Designing a nanobody against GreA

How does a binder grip a surface crowded with charge? This site on the transcription elongation factor GreA, from the Patescibacteria group, is mostly helical and mixes many glutamates with a few basic and hydrophobic side chains. Covering charged groups strips away their water, a cost that new interactions must repay.

Target sequence: MSNNDTNKIELTKEGLEELQTELTQLKEQKLVAVIKRVAKAREYGDLSENAEYHSAKEEQEFIETRIEEIELIISRSVVVQNTRSKSNIGIGTTVIVSKKGSKEKKELKVVGEFEADPVLGKISVGSPLGEALVGKKKGDKAVFQAPAGEIEYTIVEIK

Starting nanobody: QVKLEESGGGLVQAGGSLRLSCAASGSTFSLYRMGWFRQAPGKEREFVADISRSGSFTYYADSVKGRFTIYRDNYKNTVYLQMNSLKPEDTAVYYCNANDGLRQEEYWGQGTQVTVSS

In silico complex, binder last:
Amino acid sequence: MSNNDTNKIELTKEGLEELQTELTQLKEQKLVAVIKRVAKAREYGDLSENAEYHSAKEEQEFIETRIEEIELIISRSVVVQNTRSKSNIGIGTTVIVSKKGSKEKKELKVVGEFEADPVLGKISVGSPLGEALVGKKKGDKAVFQAPAGEIEYTIVEIK
Amino acid sequence: QVKLEESGGGLVQAGGSLRLSCAASGSTFSLYRMGWFRQAPGKEREFVADISRSGSFTYYADSVKGRFTIYRDNYKNTVYLQMNSLKPEDTAVYYCNANDGLRQEEYWGQGTQVTVSS
Repeated sequence: MSNNDTNKIELTKEGLEELQTELTQLKEQKLVAVIKRVAKAREYGDLSENAEYHSAKEEQEFIETRIEEIELIISRSVVVQNTRSKSNIGIGTTVIVSKKGSKEKKELKVVGEFEADPVLGKISVGSPLGEALVGKKKGDKAVFQAPAGEIEYTIVEIK
Repeated sequence: QVKLEESGGGLVQAGGSLRLSCAASGSTFSLYRMGWFRQAPGKEREFVADISRSGSFTYYADSVKGRFTIYRDNYKNTVYLQMNSLKPEDTAVYYCNANDGLRQEEYWGQGTQVTVSS
């Protein structure tokens, strides 16, 4: 029985550190502040008609939910080290790609599911593009489906 | 829709203990934050304790910290309030509350009387 492969969340070292920082800020600053805000709102009488009380409770729910989510992610996390293998792509790998028919190059980093940020070029291993990149080598083509149709990248460099 | 039924109230001597229960039906209990409020005669309803959906976060009014403990059993759809070191000023009708702050849903039980004699 192998629980590690089915229940583990792969993170880069940087991803884990970012979550730990967010968790600390949520627990030590934001939760403390919202609890005081809720307690103060209770001082104004009828709670069912108190817009500040309801607003504060909504924020409390967001903060608590995010804390629980981060704690779960961290509890199941394994840090995947970028081995700096230039022969194939995996989690933690930074690659340079070019789109078919274009000379423009893009830098992408393959990351775990909970670290993805397409604006910053962080591509989830579970996404169509991430799945197409994993296991590829310099010179290979990665073909995947996007909303606008099939897209093809050539892997120019593995950093 | 959530229906809440409190039980476990009664008459107890000062220094004694009671455990209140609130059983929920009608919706998925684990979707709601649960709490206890109380109302003494001639006074406004006041907060006593609440507990997050998972049970990971508990909060108490200053007047009951260290004496009261809230906990929940999501398998039994029940929230509890263990009340120790009871004082005459704890005399009130105790109401169970279920709420979801994100959807602004709130449900109340009918209340259970707790009377603490000196």

All structures and changes in binding here are computed, and none is confirmed by measurement. Numbering runs sequentially along each chain and follows no antibody scheme. Each round mutates the template, meaning the best design so far. Mutated residues always belong to the binder, and the residues they contact belong to the target.

Round 1. Proline goes in place of Gly101, a CDR3 residue that only brushes the target's Lys57, Glu58 and Glu61. Is this mutation predicted to be affinity-enhancing, affinity-reducing or neutral? Result: strongly affinity-reducing, so the template stays. The variant cannot be placed reliably on the target. Proline restricts the backbone, which may not suit the loop in this design, though the contacts offer no explanation.

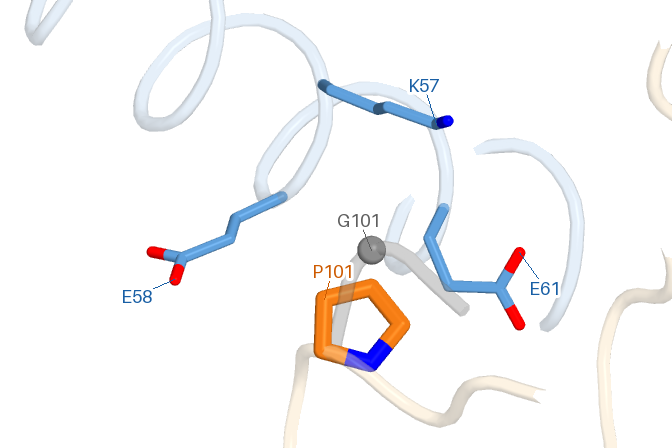
Proline in place of Gly101 near Lys57, Glu58 and Glu61, with the old side chain gray, the new one orange and target residues blue. These views use one predicted model apiece and draw its polar contacts as dashes; the text goes by what most predictions agree on, which may be fewer bonds.

Round 2. In CDR2, asparagine goes in place of Ser54 and lysine in place of Tyr59. The serine hydrogen-bonds to the target's Glu68, while the tyrosine rests against Ile35 and Glu64 and hydrogen-bonds to the latter. How does the variant stack up against the template on predicted binding? Result: far behind it. No dependable binding arrangement emerges. Lysine may suit the acidic surroundings yet replace the ring poorly, but either mutation could be responsible.

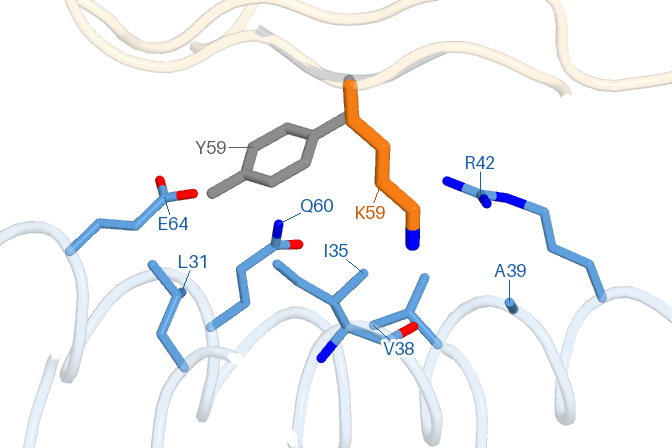
Lysine in place of Tyr59, overlaid on the template's pose near the target's Ile35, Gln60 and Glu64.

Round 3. Methionine goes in place of Phe57 and glutamate in place of Tyr59. The CDR2 phenylalanine lies against the target's Leu31, Glu64, Ile67 and Glu68, and the tyrosine against Ile35 and Glu64. Is this a better, worse or equivalent binder in the model? Result: a worse binder, with an uncertain position on the target. Both rings are gone and a new negative charge would sit near Glu64, so the likely costs cannot be separated.

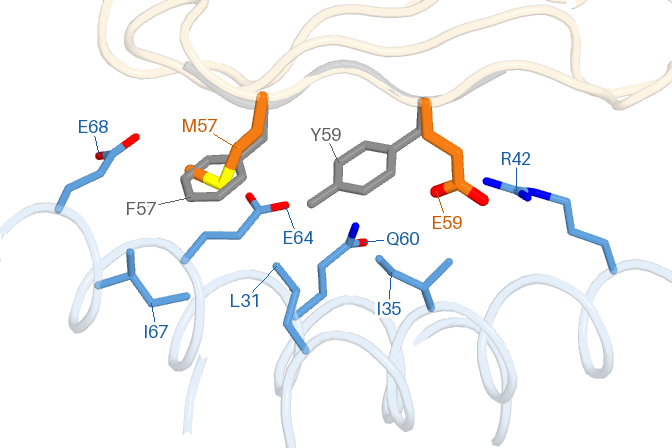
Methionine in place of Phe57 and glutamate in place of Tyr59, overlaid on the template's pose near the target's Leu31, Ile35, Glu64 and Ile67.

Round 4. Glycine goes in place of Ser52, which makes only glancing contact from CDR2 with the target's Glu64 and Glu68. Is predicted binding better afterward, or not? Result: not better, and in fact much worse. The model finds no convincing placement. Such light contacts do not explain the loss; glycine may loosen a loop that has to hold its shape.

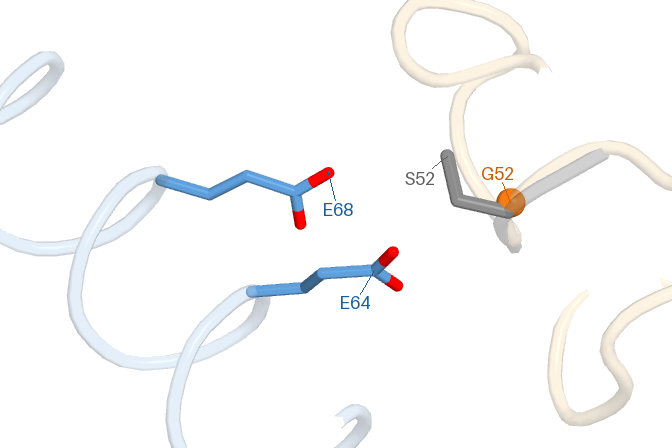
Glycine in place of Ser52, overlaid on the template's pose near the target's Glu64 and Glu68.

Round 5. Alanine goes in place of Ser56 in CDR2, and phenylalanine in place of Leu102 in CDR3. The serine grazes the target's Glu68, and the leucine grazes Glu58, Glu61 and Phe62. Is the nanobody expected to bind better? Result: yes, much better, and both mutations enter the template. Ala56 still hardly reaches Glu68, whereas Phe102 settles against Glu61 and Phe62. A broad ring meeting another aromatic is a plausible source of the gain, although neither mutation is tested alone.

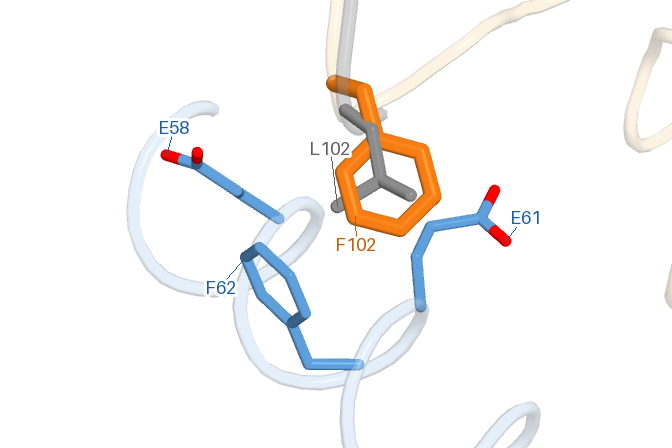
Phenylalanine in place of Leu102, with the target's Glu58, Glu61 and Phe62.

Round 6. Glutamate goes in place of Asn99, a CDR3 residue in faint contact with the target's Lys57. Do the predictions class this as affinity-enhancing, affinity-reducing or neutral? Result: affinity-enhancing, and Glu99 is carried forward. It forms a salt bridge with Lys57, and both leans on and hydrogen-bonds to the target's Tyr53. The extra length and negative charge probably let it engage a basic spot on this largely acidic face.

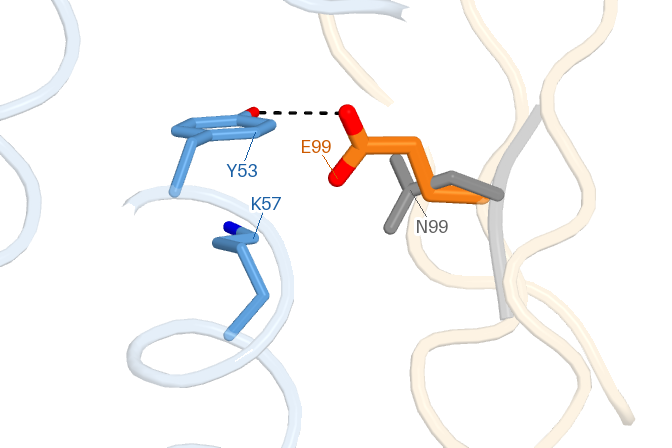
Glutamate in place of Asn99, with the target's Tyr53 and Lys57.

Round 7. Leucine goes in place of Phe57, whose ring spans the target's Leu31, Glu64, Ile67 and Glu68. Where does modelled binding stand against the template? Result: far behind it. Leu57 keeps only Glu64, and the binder's framework residue Phe37 loses the target's Leu47. New contacts, from the binder's Ser52 to Glu68 and its Glu99 to Lys57, do not compensate. Leucine is hydrophobic but apparently too small to cover this patch.

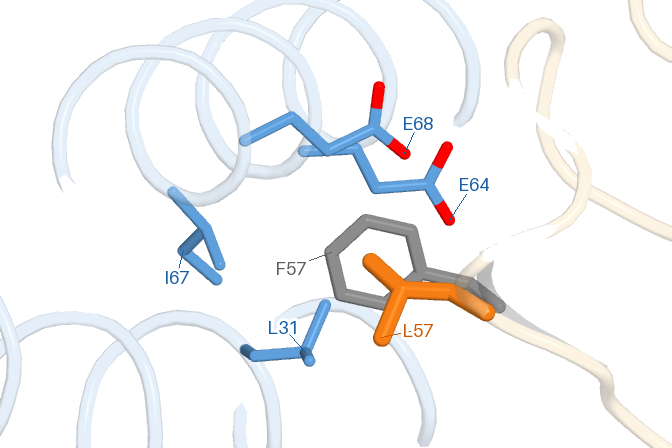
Leucine in place of Phe57, with the target's Leu31, Glu64, Ile67 and Glu68.

Round 8. Serine goes in place of Asp50, which in the current template forms salt bridges from CDR2 to the target's Arg42 and Lys57. Is the variant predicted to be a better, worse or equivalent binder? Result: a much worse binder. Ser50 has no lasting contact with the target, and the binder's Arg53 loses its hydrogen bond to Thr65. A short, neutral side chain presumably cannot satisfy these positive charges.

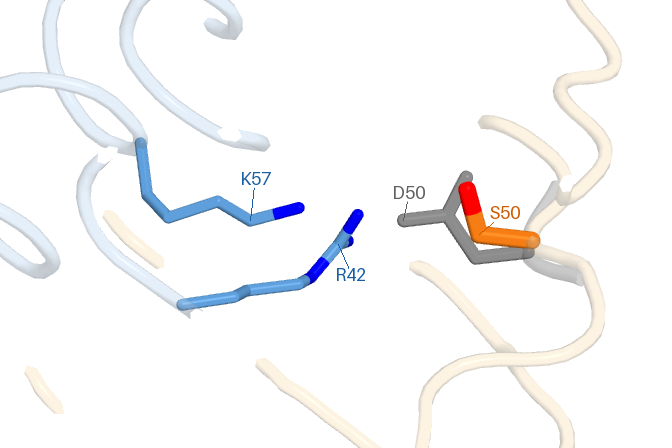
Serine in place of Asp50, with the target's Arg42 and Lys57.

Round 9. Glutamate goes in place of Asp50, the partner of the target's Arg42 and Lys57, and leucine in place of Ala56, which skims Glu68. Is computed binding better, or not? Result: not better, but about unchanged, so neither mutation is kept. Glu50 preserves the salt bridges and adds a hydrogen bond to Gln60, while Leu56 rests on Glu68. Charge seems to matter more than length at position 50, though the mutations could offset each other.

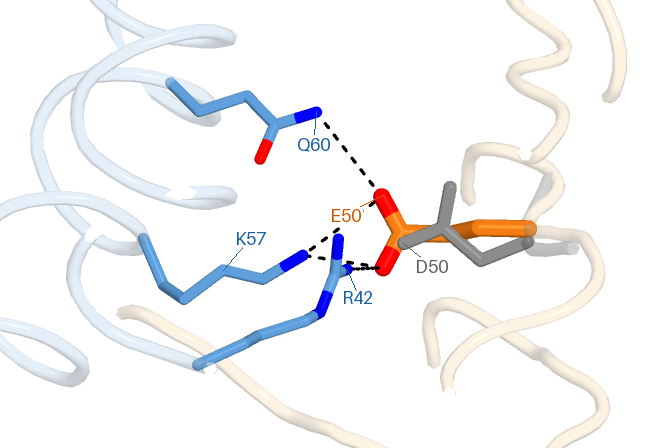
Glutamate in place of Asp50, with the target's Arg42, Lys57 and Gln60.

Round 10. Lysine goes in place of Arg33 and histidine in place of Tyr59. The CDR1 arginine forms salt bridges with the target's Glu61 and Glu64, despite the nearby positive charge of Lys57. The tyrosine touches Ile35 and hydrogen-bonds to Glu64. Does the model show the nanobody binding better? Result: no, far worse. The complex is too uncertain to read contacts from. Lysine keeps the charge but lacks arginine's broad, forked tip, which may matter, and histidine may share the blame.

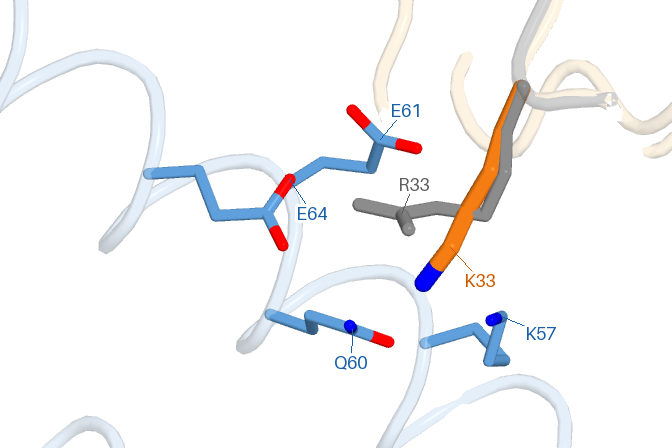
Lysine in place of Arg33, overlaid on the template's pose near the target's Lys57, Glu61 and Glu64.

Round 11. Valine goes in place of Phe57, the ring covering the target's Leu31, Glu64, Ile67 and Glu68. Is the predicted effect affinity-enhancing, affinity-reducing or neutral? Result: strongly affinity-reducing, with no trustworthy placement. Valine is shorter still than leucine, which supports the inference that this position needs a large, flat side chain.

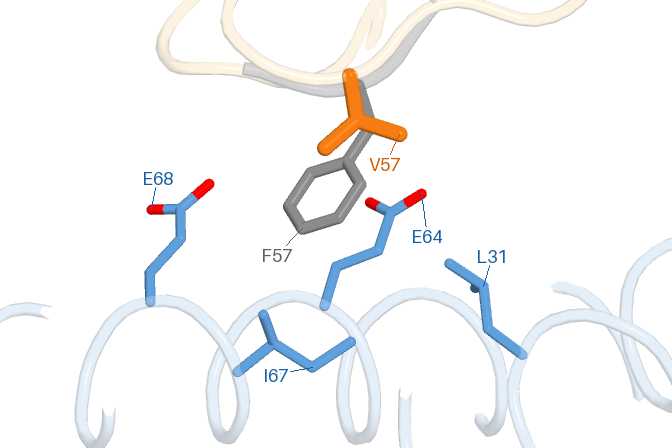
Valine in place of Phe57, overlaid on the template's pose near the target's Leu31, Glu64, Ile67 and Glu68.

Round 12. Lysine goes in place of Arg33, which pairs with the target's Glu61 and Glu64, and serine in place of Glu99, which engages Tyr53 and Lys57. How does the variant compare with the template on expected binding? Result: far behind it. The model does not settle on a complex. Serine gives up the charge facing Lys57, while lysine may bridge the glutamates less well than arginine; their separate effects are unknown.

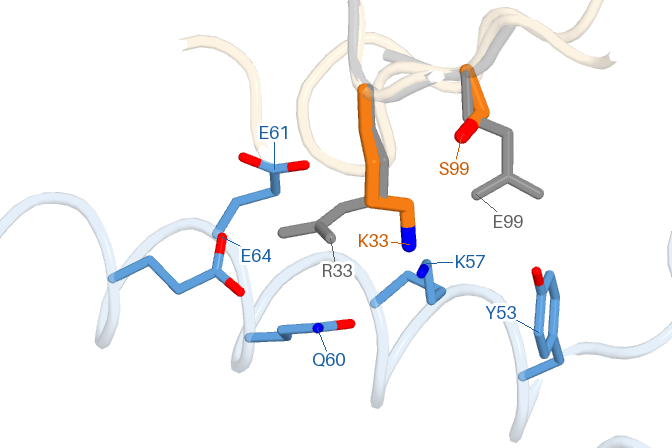
Lysine in place of Arg33 and serine in place of Glu99, overlaid on the template's pose near the target's Tyr53, Lys57, Glu61 and Glu64.

Round 13. Glutamine goes in place of Ser52, which sits at the fringe of the target's Glu64 and Glu68. Is the computed verdict better, worse or equivalent binding? Result: much worse binding. Gln52 presses against Glu64 and hydrogen-bonds to Glu68, but the binder's neighbouring Arg53 loses its bond to Thr65. Since glycine also fares badly, serine may be the size that supports this loop without crowding it.

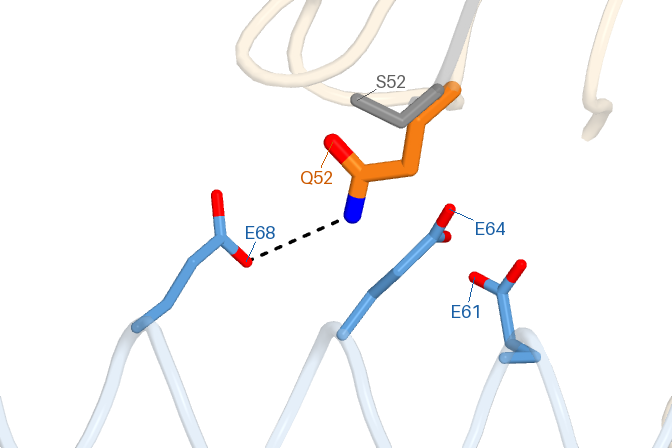
Glutamine in place of Ser52, with the target's Glu61, Glu64 and Glu68.

Round 14. Tryptophan goes in place of Tyr59, which meets the target's Ile35 and hydrogen-bonds to Glu64, and tyrosine in place of Gly101, which lightly touches Glu58 and Glu61. Is modelled binding better after this, or not? Result: not better, but far worse. Trp59 keeps those contacts and adds Leu31, and Tyr101 lies against the target's His54 and Lys57. However, the binder's Glu99 loses its hydrogen bond to Tyr53 and its salt bridge to Lys57. The added bulk may displace these interactions, though neither ring is tested alone.

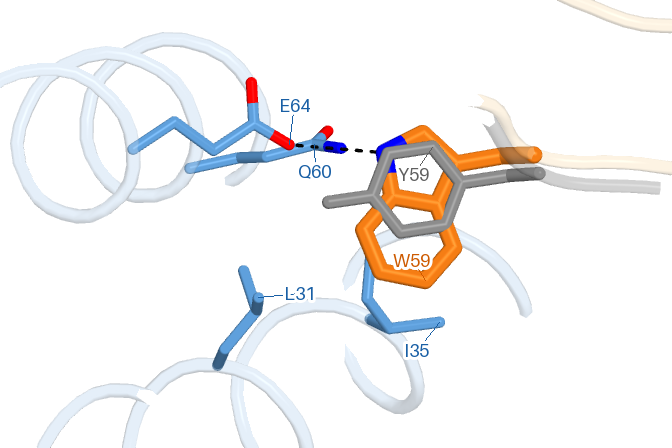
Tryptophan in place of Tyr59, with the target's Leu31, Ile35, Gln60 and Glu64.

Round 15. Proline goes in place of Gly101, which just reaches the target's Glu58 and Glu61 in a template now carrying Ala56, Glu99 and Phe102. Is the nanobody predicted to bind better? Result: yes, better, and Pro101 joins the template. Its compact ring fits against Lys57 and Glu61. The same mutation is strongly unfavorable in round 1, so its effect depends on context. Perhaps Glu99 and Phe102 now hold CDR3 in a shape that proline can reinforce.

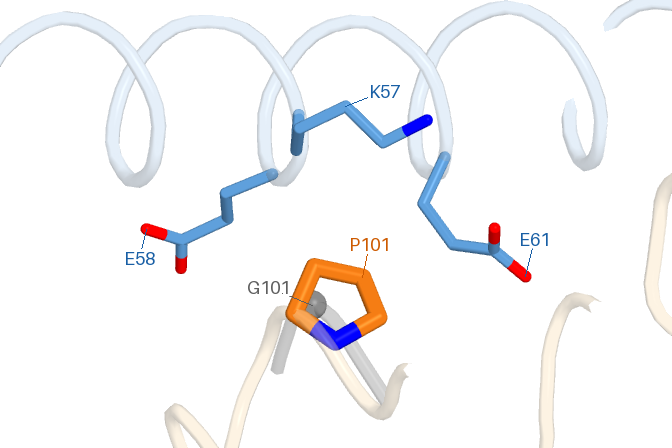
Proline in place of Gly101, with the target's Lys57, Glu58 and Glu61.

Round 16. Histidine goes in place of Tyr59, which lies along the target's Ile35 and Glu64 and hydrogen-bonds to the glutamate. Is this affinity-enhancing, affinity-reducing or neutral in the model? Result: affinity-reducing. His59 keeps Ile35 and hydrogen-bonds to Gln60 and Glu64, but no longer lies snugly along Glu64. The binder's Glu99 also stops leaning on Tyr53. An extra hydrogen bond seemingly does not repay the smaller ring's looser fit.

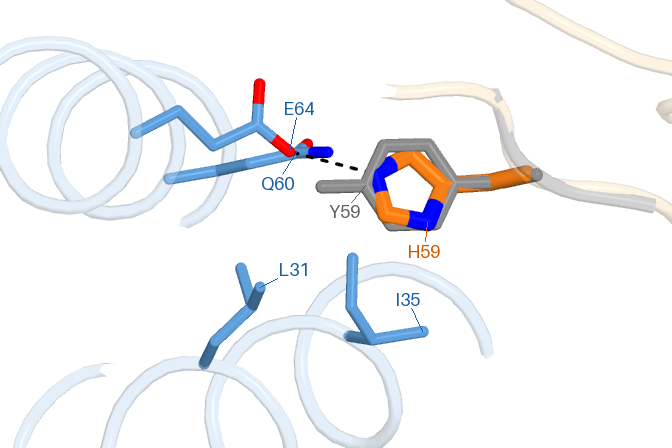
Histidine in place of Tyr59, with the target's Leu31, Ile35, Gln60 and Glu64.

Round 17. Lysine goes in place of Ser52, which brushes the target's Glu64, and tyrosine in place of Ser54, which hydrogen-bonds to Glu68. How does predicted binding stack up against the template? Result: far behind it. The variant's position on the target is unresolved. Although lysine complements the nearby acids, either large side chain could crowd CDR2.

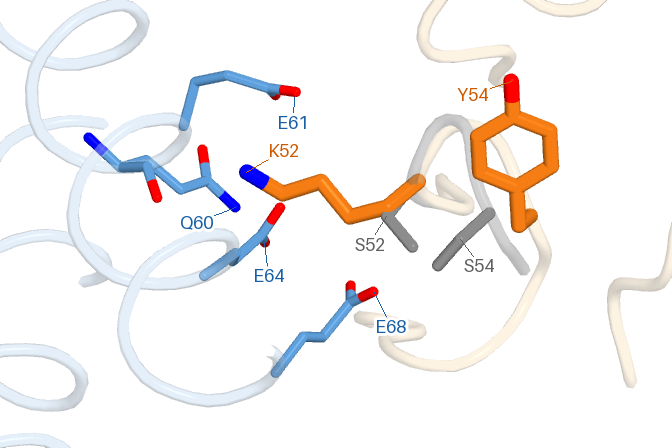
Lysine in place of Ser52 and tyrosine in place of Ser54, overlaid on the template's pose near the target's Glu61, Glu64 and Glu68.

Round 18. Tyrosine goes in place of Arg33, which bridges the target's Glu61 and Glu64 close to Lys57. Should we expect a better, worse or equivalent binder? Result: a much worse binder by prediction. Tyr33 touches both glutamates and hydrogen-bonds to Glu64, but offers no countercharge. The binder's Asp100 now sits near the like-charged Glu61, and its Glu99 loses the salt bridge to Lys57. Arginine probably anchors a wider network of charges.

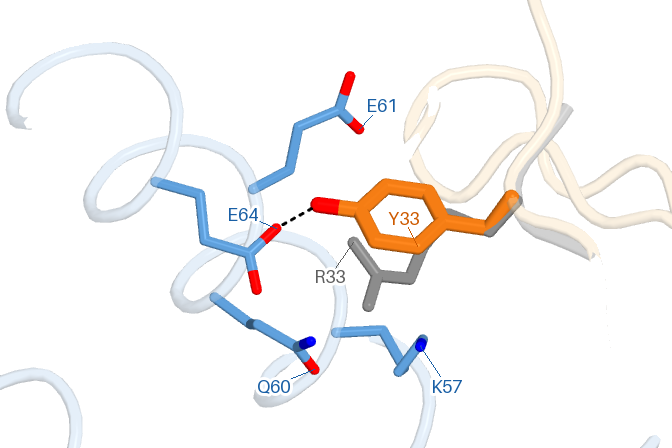
Tyrosine in place of Arg33, with the target's Lys57, Glu61 and Glu64.

The best design overall comes from round 15, with alanine in place of Ser56, glutamate in place of Asn99, proline in place of Gly101 and phenylalanine in place of Leu102. It is predicted to bind far better than the starting nanobody, and its interface is modelled with confidence.

Final nanobody: QVKLEESGGGLVQAGGSLRLSCAASGSTFSLYRMGWFRQAPGKEREFVADISRSGAFTYYADSVKGRFTIYRDNYKNTVYLQMNSLKPEDTAVYYCNAEDPFRQEEYWGQGTQVTVSS

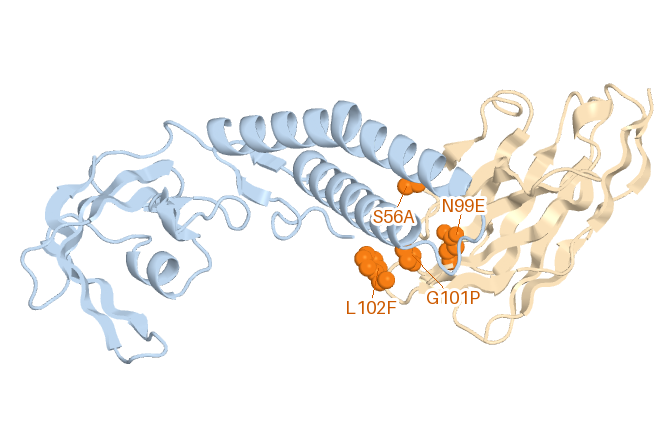
The whole final complex, with the target pale blue, the binder pale orange and the side chains that differ from the start as orange spheres.

What does this target want from a binder? The predictions favor charges matched to their local partners: arginine at binder position 33 for the target's Glu61 and Glu64, an acid at 50 for Arg42 and Lys57, and glutamate at 99 for Lys57 and Tyr53. They also favor aromatic cover, with the binder's Phe57 over Leu31 and Ile67, its Tyr59 along Ile35 and Glu64, and probably its Phe102 against Phe62. Small serines suit binder positions 52 and 54, the latter bonding to Glu68, and proline suits 101 once the other retained mutations are present.

Further contacts in the final model are never tested by mutation. The binder's Phe37, Phe47, Arg53 and Gln104 meet the target's Leu47, Arg42, Glu61 and His54, respectively.

The predictions argue against neutralizing the binder's paired charges, shrinking its rings at 57 and 59, changing the size of its Ser52, or adding bulk that disturbs existing salt bridges. On this surface, the modelled value of a new contact depends on what it displaces.